User: The target is a bacterial polymerase nucleotidyl transferase domain-containing protein: MILQARPMDTIHLPSRDALTELCRRWRIRELSVFGSVARGASRMDSDVDLLVTFDPDAPWSTLDIVDLRQELASLFGRNVDLVEEKAIRNPYRKASILRDKSVLYAA

The starting binder is a nanobody: AVQLQASGGGFVQPGGSLRLSCAASGFVFIYVNMGWFRQAPGKEREFVSYISSDGGSTYYEDSVKGRFTISRDNSKNTVYLQMNSLRAEDTATYYCAASLDEDRPPNAMNYWGQGTQVTVSS

Folding the sequences together gives this model.
Amino acid sequence: MILQARPMDTIHLPSRDALTELCRRWRIRELSVFGSVARGASRMDSDVDLLVTFDPDAPWSTLDIVDLRQELASLFGRNVDLVEEKAIRNPYRKASILRDKSVLYAA
Amino acid sequence: AVQLQASGGGFVQPGGSLRLSCAASGFVFIYVNMGWFRQAPGKEREFVSYISSDGGSTYYEDSVKGRFTISRDNSKNTVYLQMNSLRAEDTATYYCAASLDEDRPPNAMNYWGQGTQVTVSS
């Protein structure tokens, strides 16, 4: 059966155009949702867990990543936990995230 | 993990019908543009049909217009190709493909599935 289509229905998803414009400007190679939102277990007030990869030569600093997170939060209309794939140190957590993610954007 | 699984191919007589399915997983499906492509032995892969993420735009290669219909069911994360009035020249491996970037041309989609064989015997 239906899963419910609830996972993505319980949060505001940005327009595809707006998401694409942001991802291009930030040189994102792939952006995915994971965690409770991806599994359909989120509550209305849950943060959105996002996994990001950038072009290999993207020059982003820590301050840039803070700015990106704020732009994503504005776009999604709620707080965002932004995780860069290469920064995940626990291999079991990394494998779980990669298995459970749902892709929102890919260059 | 991203997966695109095409199915529904088979052997059919000229004038017959088949319905192909492509199940997509690992995407936020309502953001995904979907397409069907085909490749006969010794030929380049060619565009067959395309449906936008919101289902509002569909496109068909001229030789299949009026015979093939693309559709999507977002509740099942699946796209379909209904193929009617099949001809020998429709014999090919059919591939489904997905794009999450609207500037990407249809023939250079981001993700590709394994193919399903359609053979129209004469």

Where do they meet?

Advisor: The nanobody's CDR1 and CDR3 loops cover the target's C-terminal stretch, Ser102 to Ala107, a helix bearing Arg16, Asp17 and Arg24, and the loop preceding it. Numbering runs sequentially along each chain, without an antibody scheme. Every verdict on binding, like every structure here, comes from computation rather than measurement.

User: What does p.Glu102Pro in CDR3 do?

Advisor: It leaves predicted binding about unchanged. Proline rests against target Arg16 and Thr20, giving up a salt bridge to Arg16 but removing a negative charge near target Asp17. These effects may cancel. The starting design remains the baseline.

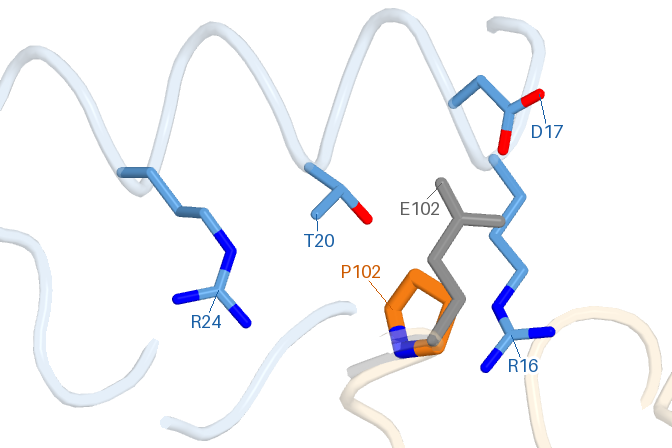
Binder p.Glu102Pro, with the old side chain gray, the new one orange, and target Arg16, Asp17, Thr20 and Arg24 blue. These views use one predicted model apiece and draw its polar contacts as dashes; some don't hold up in repeat predictions, and the text doesn't count them.

User: And p.Leu100Ala, in the same loop?

Advisor: This variant is a comparable predicted binder, so it is not kept. Alanine loses leucine's contacts with target Arg16 and Val103, still touches Tyr105 and Ala106, and adds a backbone hydrogen bond with Ala106.

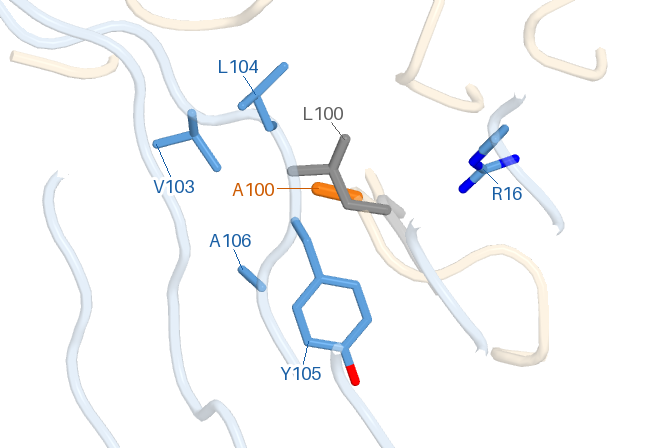
Binder p.Leu100Ala beside target Arg16 and Val103 to Ala106.

User: What about both, p.Leu100Ala/p.Glu102Pro?

Advisor: Together they make a better predicted binder, the new baseline. Each keeps the contacts it makes alone, and binder Asn33 and Ser53 hydrogen-bond to target Arg16, as with proline alone. Binder Phe27 also settles against target Val103, though the contacts do not clearly explain why only the pair helps.

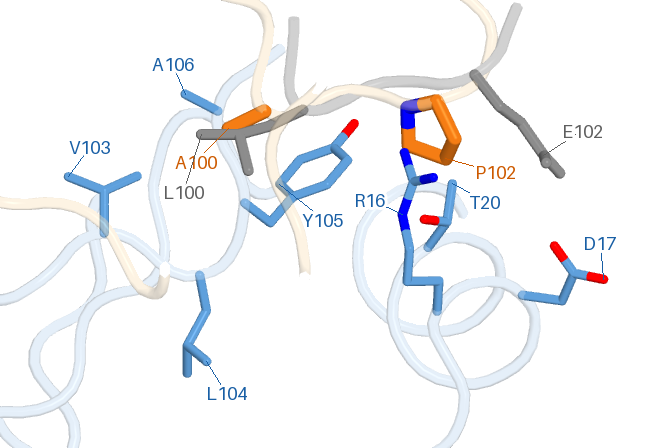
Binder p.Leu100Ala/p.Glu102Pro with target Arg16, Thr20, Tyr105 and Ala106.

User: How does p.Asn33Asp in CDR1 fare?

Advisor: It is a better predicted binder and is carried forward. A hydrogen bond to target Arg16 becomes a salt bridge. Adding a complementary charge at nearly the same size probably outweighs binder Asn110's lost hydrogen bond to target Ala107.

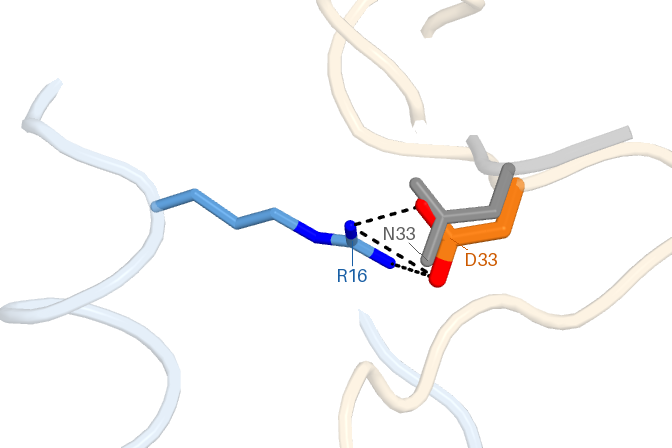
Binder p.Asn33Asp beside target Arg16.

User: And p.Asp33Tyr at that position?

Advisor: The result is a far poorer predicted binder. Tyrosine lies against target Arg16 and hydrogen-bonds to it, but the salt bridge goes, as does binder Tyr31's backbone bond to that arginine. Charge seems to matter more here than added surface, and Asp33 stays.

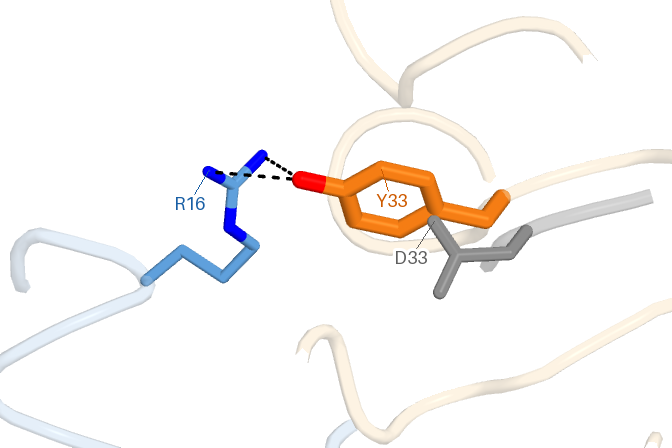
Binder p.Asp33Tyr beside target Arg16.

User: What happens with p.Val32Asp/p.Ser53Gln/p.Ala100Glu/p.Pro102Gln, across all three CDRs?

Advisor: This is a much poorer predicted binder. In the baseline, binder Val32 grazes target Arg16, Ser53 hydrogen-bonds to it, and Ala100 and Pro102 meet the strand and helix respectively. The variant cannot be placed reliably, so its contacts are unknown and no single substitution can be blamed.

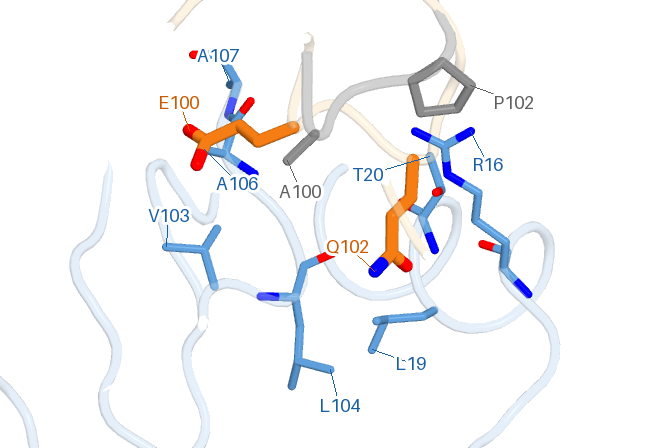
Binder p.Ala100Glu/p.Pro102Gln, laid onto the baseline pose, near target Arg16, Thr20 and Ala106.

User: What about p.Tyr111Met in CDR3?

Advisor: It makes a poorer predicted binder and is dropped. Tyrosine rests on target Ala106, whereas methionine hardly reaches it, and binder Asn110 loses a hydrogen bond to that residue's backbone. A flat ring may cover this spot better than a flexible chain.

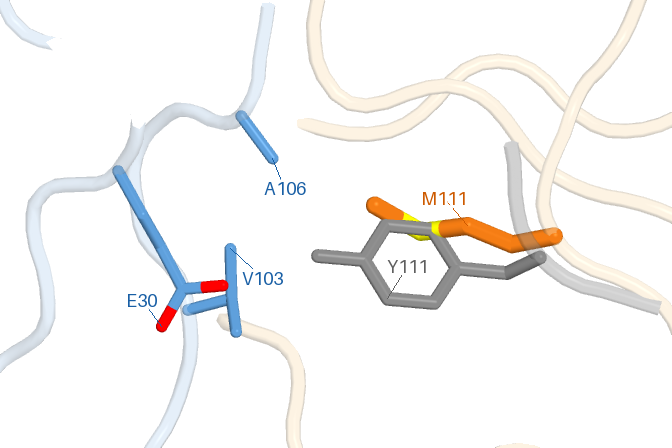
Binder p.Tyr111Met with target Glu30, Val103 and Ala106.

User: And p.Gly26Thr/p.Asp33Tyr in CDR1?

Advisor: The pair gives a far poorer predicted binder. No dependable arrangement emerges to replace the baseline's, where binder Gly26 bonds backbone to backbone with target Val103 and Asp33 pairs with target Arg16. Tyr33 is already damaging alone, so threonine's share is unclear.

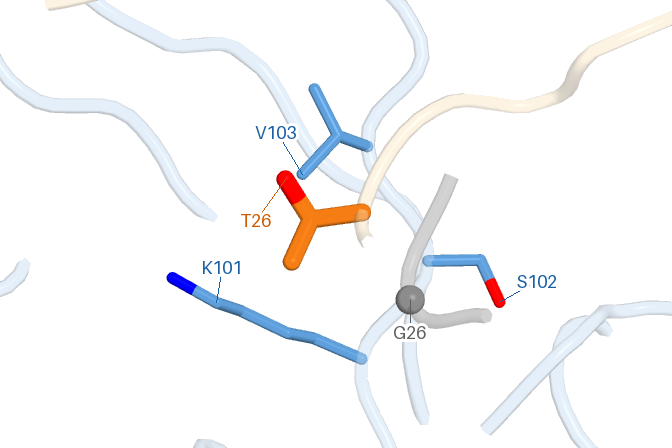
Binder p.Gly26Thr beside target Lys101, Ser102 and Val103.

User: How about p.Ser53Ala/p.Gly55Glu/p.Asp101Asn/p.Met109Leu, in CDR2 and CDR3?

Advisor: This variant is a better predicted binder, and all four substitutions enter the baseline. Ala53 leans on target Arg16 where serine made a hydrogen bond, and binder Tyr31 now packs there too. Asn101 stays against target Tyr105 and Ala107 but gives up the salt bridge to Arg24. Binder positions 55 and 109 make no lasting contact before or after. With other contacts lost and binder Asp54 now near the like-charged target Asp17, the gain has no obvious source.

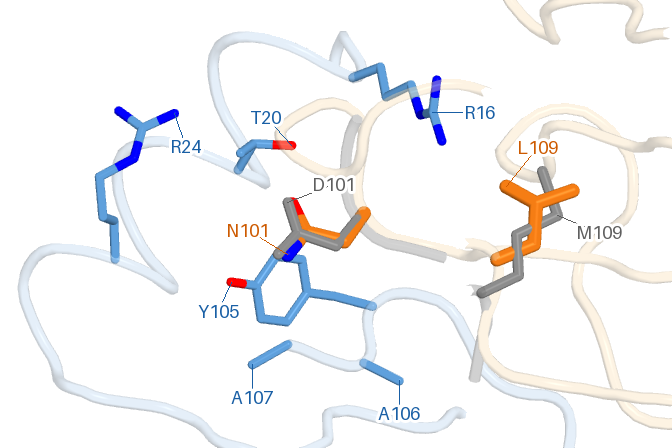
Binder p.Asp101Asn/p.Met109Leu with target Arg24, Tyr105 and Ala107.

User: What does p.Ala100Tyr/p.Tyr111Phe do in CDR3?

Advisor: It yields a much poorer predicted binder. Phe111 keeps the contact with target Ala106. Tyr100 spreads over target Val103 to Ala106 and makes new hydrogen bonds, but lacks alanine's backbone bond with Ala106, while binder Phe27 leaves Val103. The large ring may shift the loops, although neither substitution is isolated.

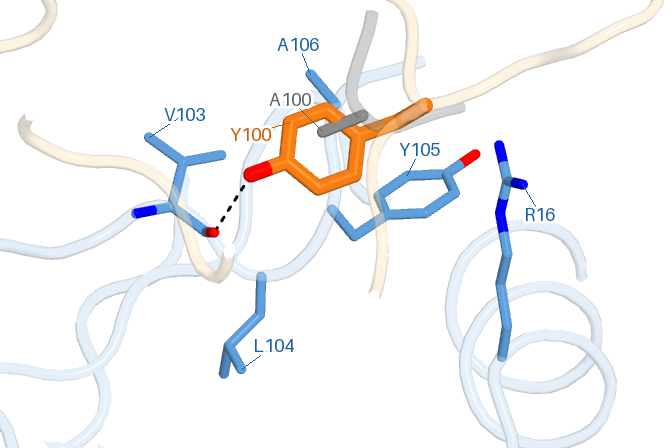
Binder p.Ala100Tyr beside target Arg16 and Val103 to Ala106.

User: And p.Gly26Tyr/p.Tyr31Val/p.Asp54Val/p.Ala100Ile?

Advisor: That is a far poorer predicted binder, with no trustworthy model of the complex. It alters both Gly26 and Ala100, which bond to the target strand's backbone, removes Tyr31's ring from target Arg16, Leu19 and Leu104, and eliminates Asp54's salt bridge with Arg16. Any of these could contribute.

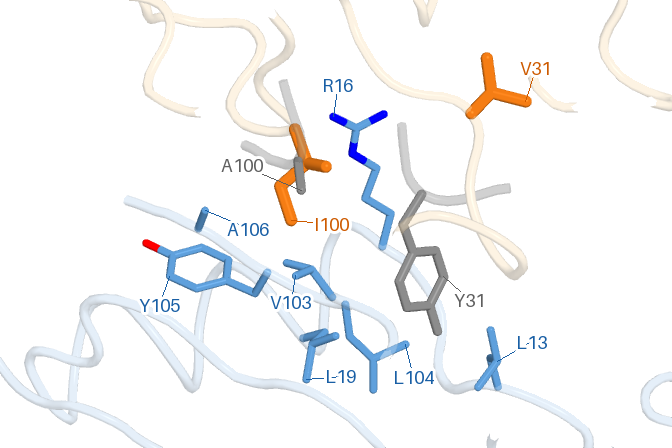
Binder p.Tyr31Val/p.Ala100Ile with target Arg16, Leu19, Leu104 and Tyr105.

User: What about p.Arg104Lys in CDR3?

Advisor: Lysine makes it a poorer predicted binder. Arginine hydrogen-bonds to the backbone of target Ala107, while lysine only brushes Ala106 and Ala107. Binder Ile30 also loses target Leu13. Since charge is conserved, arginine's reach and broad hydrogen-bonding group probably matter.

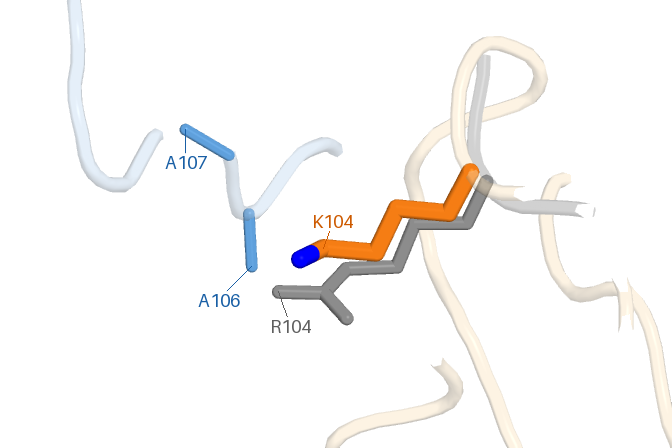
Binder p.Arg104Lys beside target Ala106 and Ala107.

User: How does p.Ile30Leu/p.Asp54Glu/p.Ser99Trp/p.Pro102Gln compare?

Advisor: It is a much poorer predicted binder. Leu30 loses steady contact with target Leu13, and Glu54 fails to keep the salt bridge with target Arg16. Trp99 bonds through its backbone to that arginine, which serine only grazed, and Gln102 adds hydrogen bonds to target Asp17 and Thr20. These gains apparently cannot offset the losses, which include binder Arg104's bond to target Ala107.

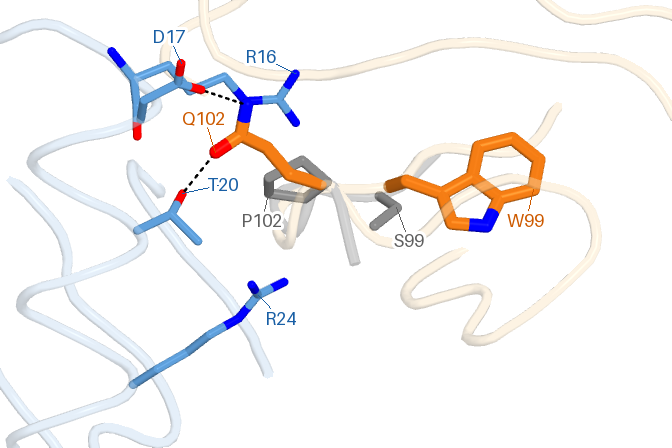
Binder p.Ser99Trp/p.Pro102Gln with target Arg16, Asp17, Thr20 and Arg24.

User: And p.Ser99Tyr/p.Asp103Gln in CDR3?

Advisor: A far poorer predicted binder results. Tyr99 gains a backbone hydrogen bond to target Arg16, but Gln103 merely rests against target Arg24, where aspartate formed a salt bridge. Binder Ile30 also leaves target Leu13. The lost charge, the added bulk or both may be responsible.

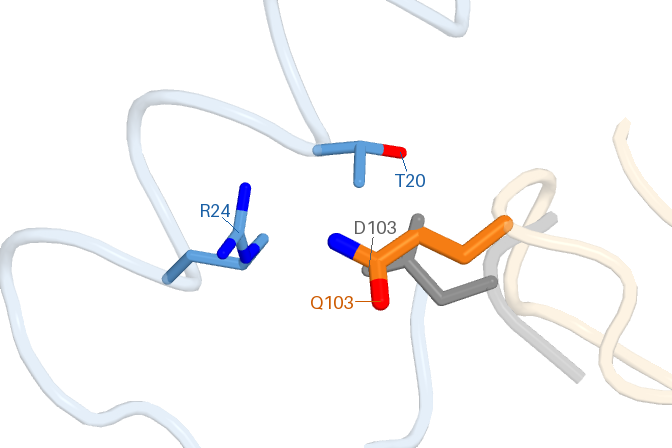
Binder p.Asp103Gln beside target Thr20 and Arg24.

User: What happens with p.Gly26Asn/p.Tyr31Glu in CDR1?

Advisor: This is a much poorer predicted binder, and its position on the target is uncertain. Tyr31 normally hydrogen-bonds to the backbone of target Pro14 and covers Leu19 and Leu104, a greasy patch likely to suit glutamate badly. Replacing Gly26 beside the target strand may also cost something.

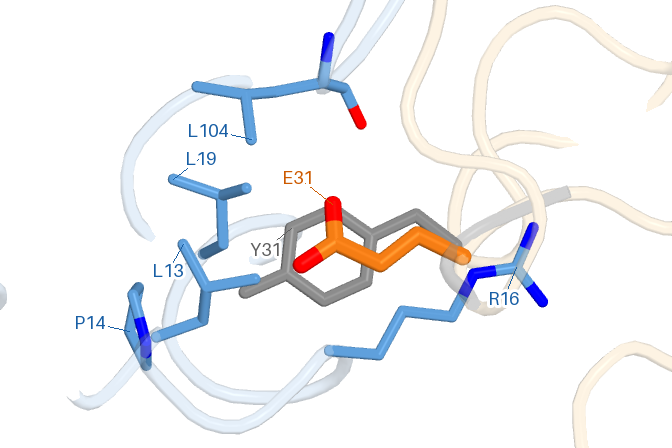
Binder p.Tyr31Glu, laid onto the baseline pose, near target Pro14, Arg16, Leu19 and Leu104.

User: And p.Tyr31His/p.Tyr111Arg?

Advisor: It too is a far poorer predicted binder, so the baseline stands. No reliable complex shows the new contacts. Histidine may fill Tyr31's place on the target leucines less well, and arginine may not reproduce Tyr111's packing on target Ala106.

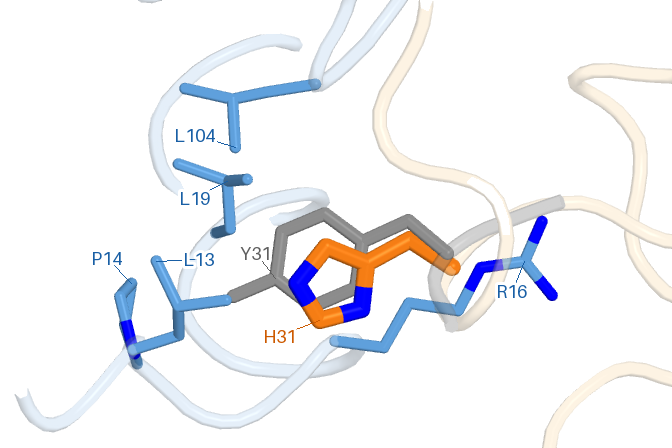
Binder p.Tyr31His, laid onto the baseline pose, near target Pro14, Arg16, Leu19 and Leu104.

User: Which design is best overall?

Advisor: The one carrying p.Asn33Asp/p.Ser53Ala/p.Gly55Glu/p.Leu100Ala/p.Asp101Asn/p.Glu102Pro/p.Met109Leu is a far better predicted binder than the start, with a confidently modelled interface. Its sequence is: AVQLQASGGGFVQPGGSLRLSCAASGFVFIYVDMGWFRQAPGKEREFVSYISADEGSTYYEDSVKGRFTISRDNSKNTVYLQMNSLRAEDTATYYCAASANPDRPPNALNYWGQGTQVTVSS

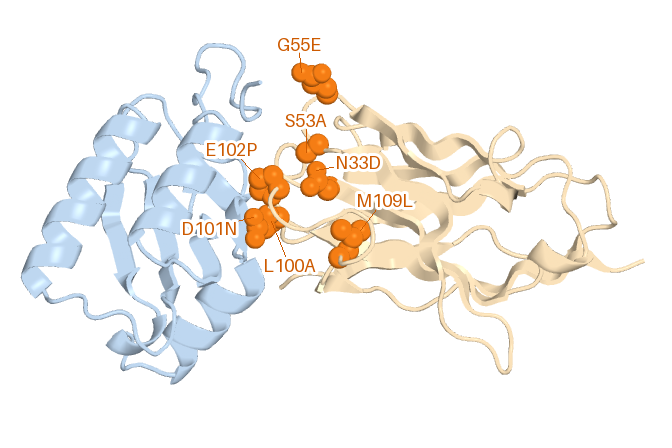
The whole final complex, target pale blue and binder pale orange, with side chains that differ from the start as orange spheres.

User: What does this target want from a binder?

Advisor: The predictions favor aspartates facing the target's arginines: binder Asp33 and Asp54 at Arg16, and Asp103 at Arg24, with only Asp33 tested in isolation. They favor binder Ala100 and Pro102 as a pair, and backbone hydrogen bonds from Gly26, Val28 and Ala100 to the target strand. The preferred design also keeps binder Ile30 and Tyr31 on the target leucines, an aromatic ring at binder position 111, and binder Arg104 reaching the target's terminal backbone.

They disfavor tyrosine at binder position 33, lysine at 104 and methionine at 111. Replacing Gly26 or Tyr31, or putting large rings at 99 or 100, also looks risky, though that evidence comes only from combined substitutions.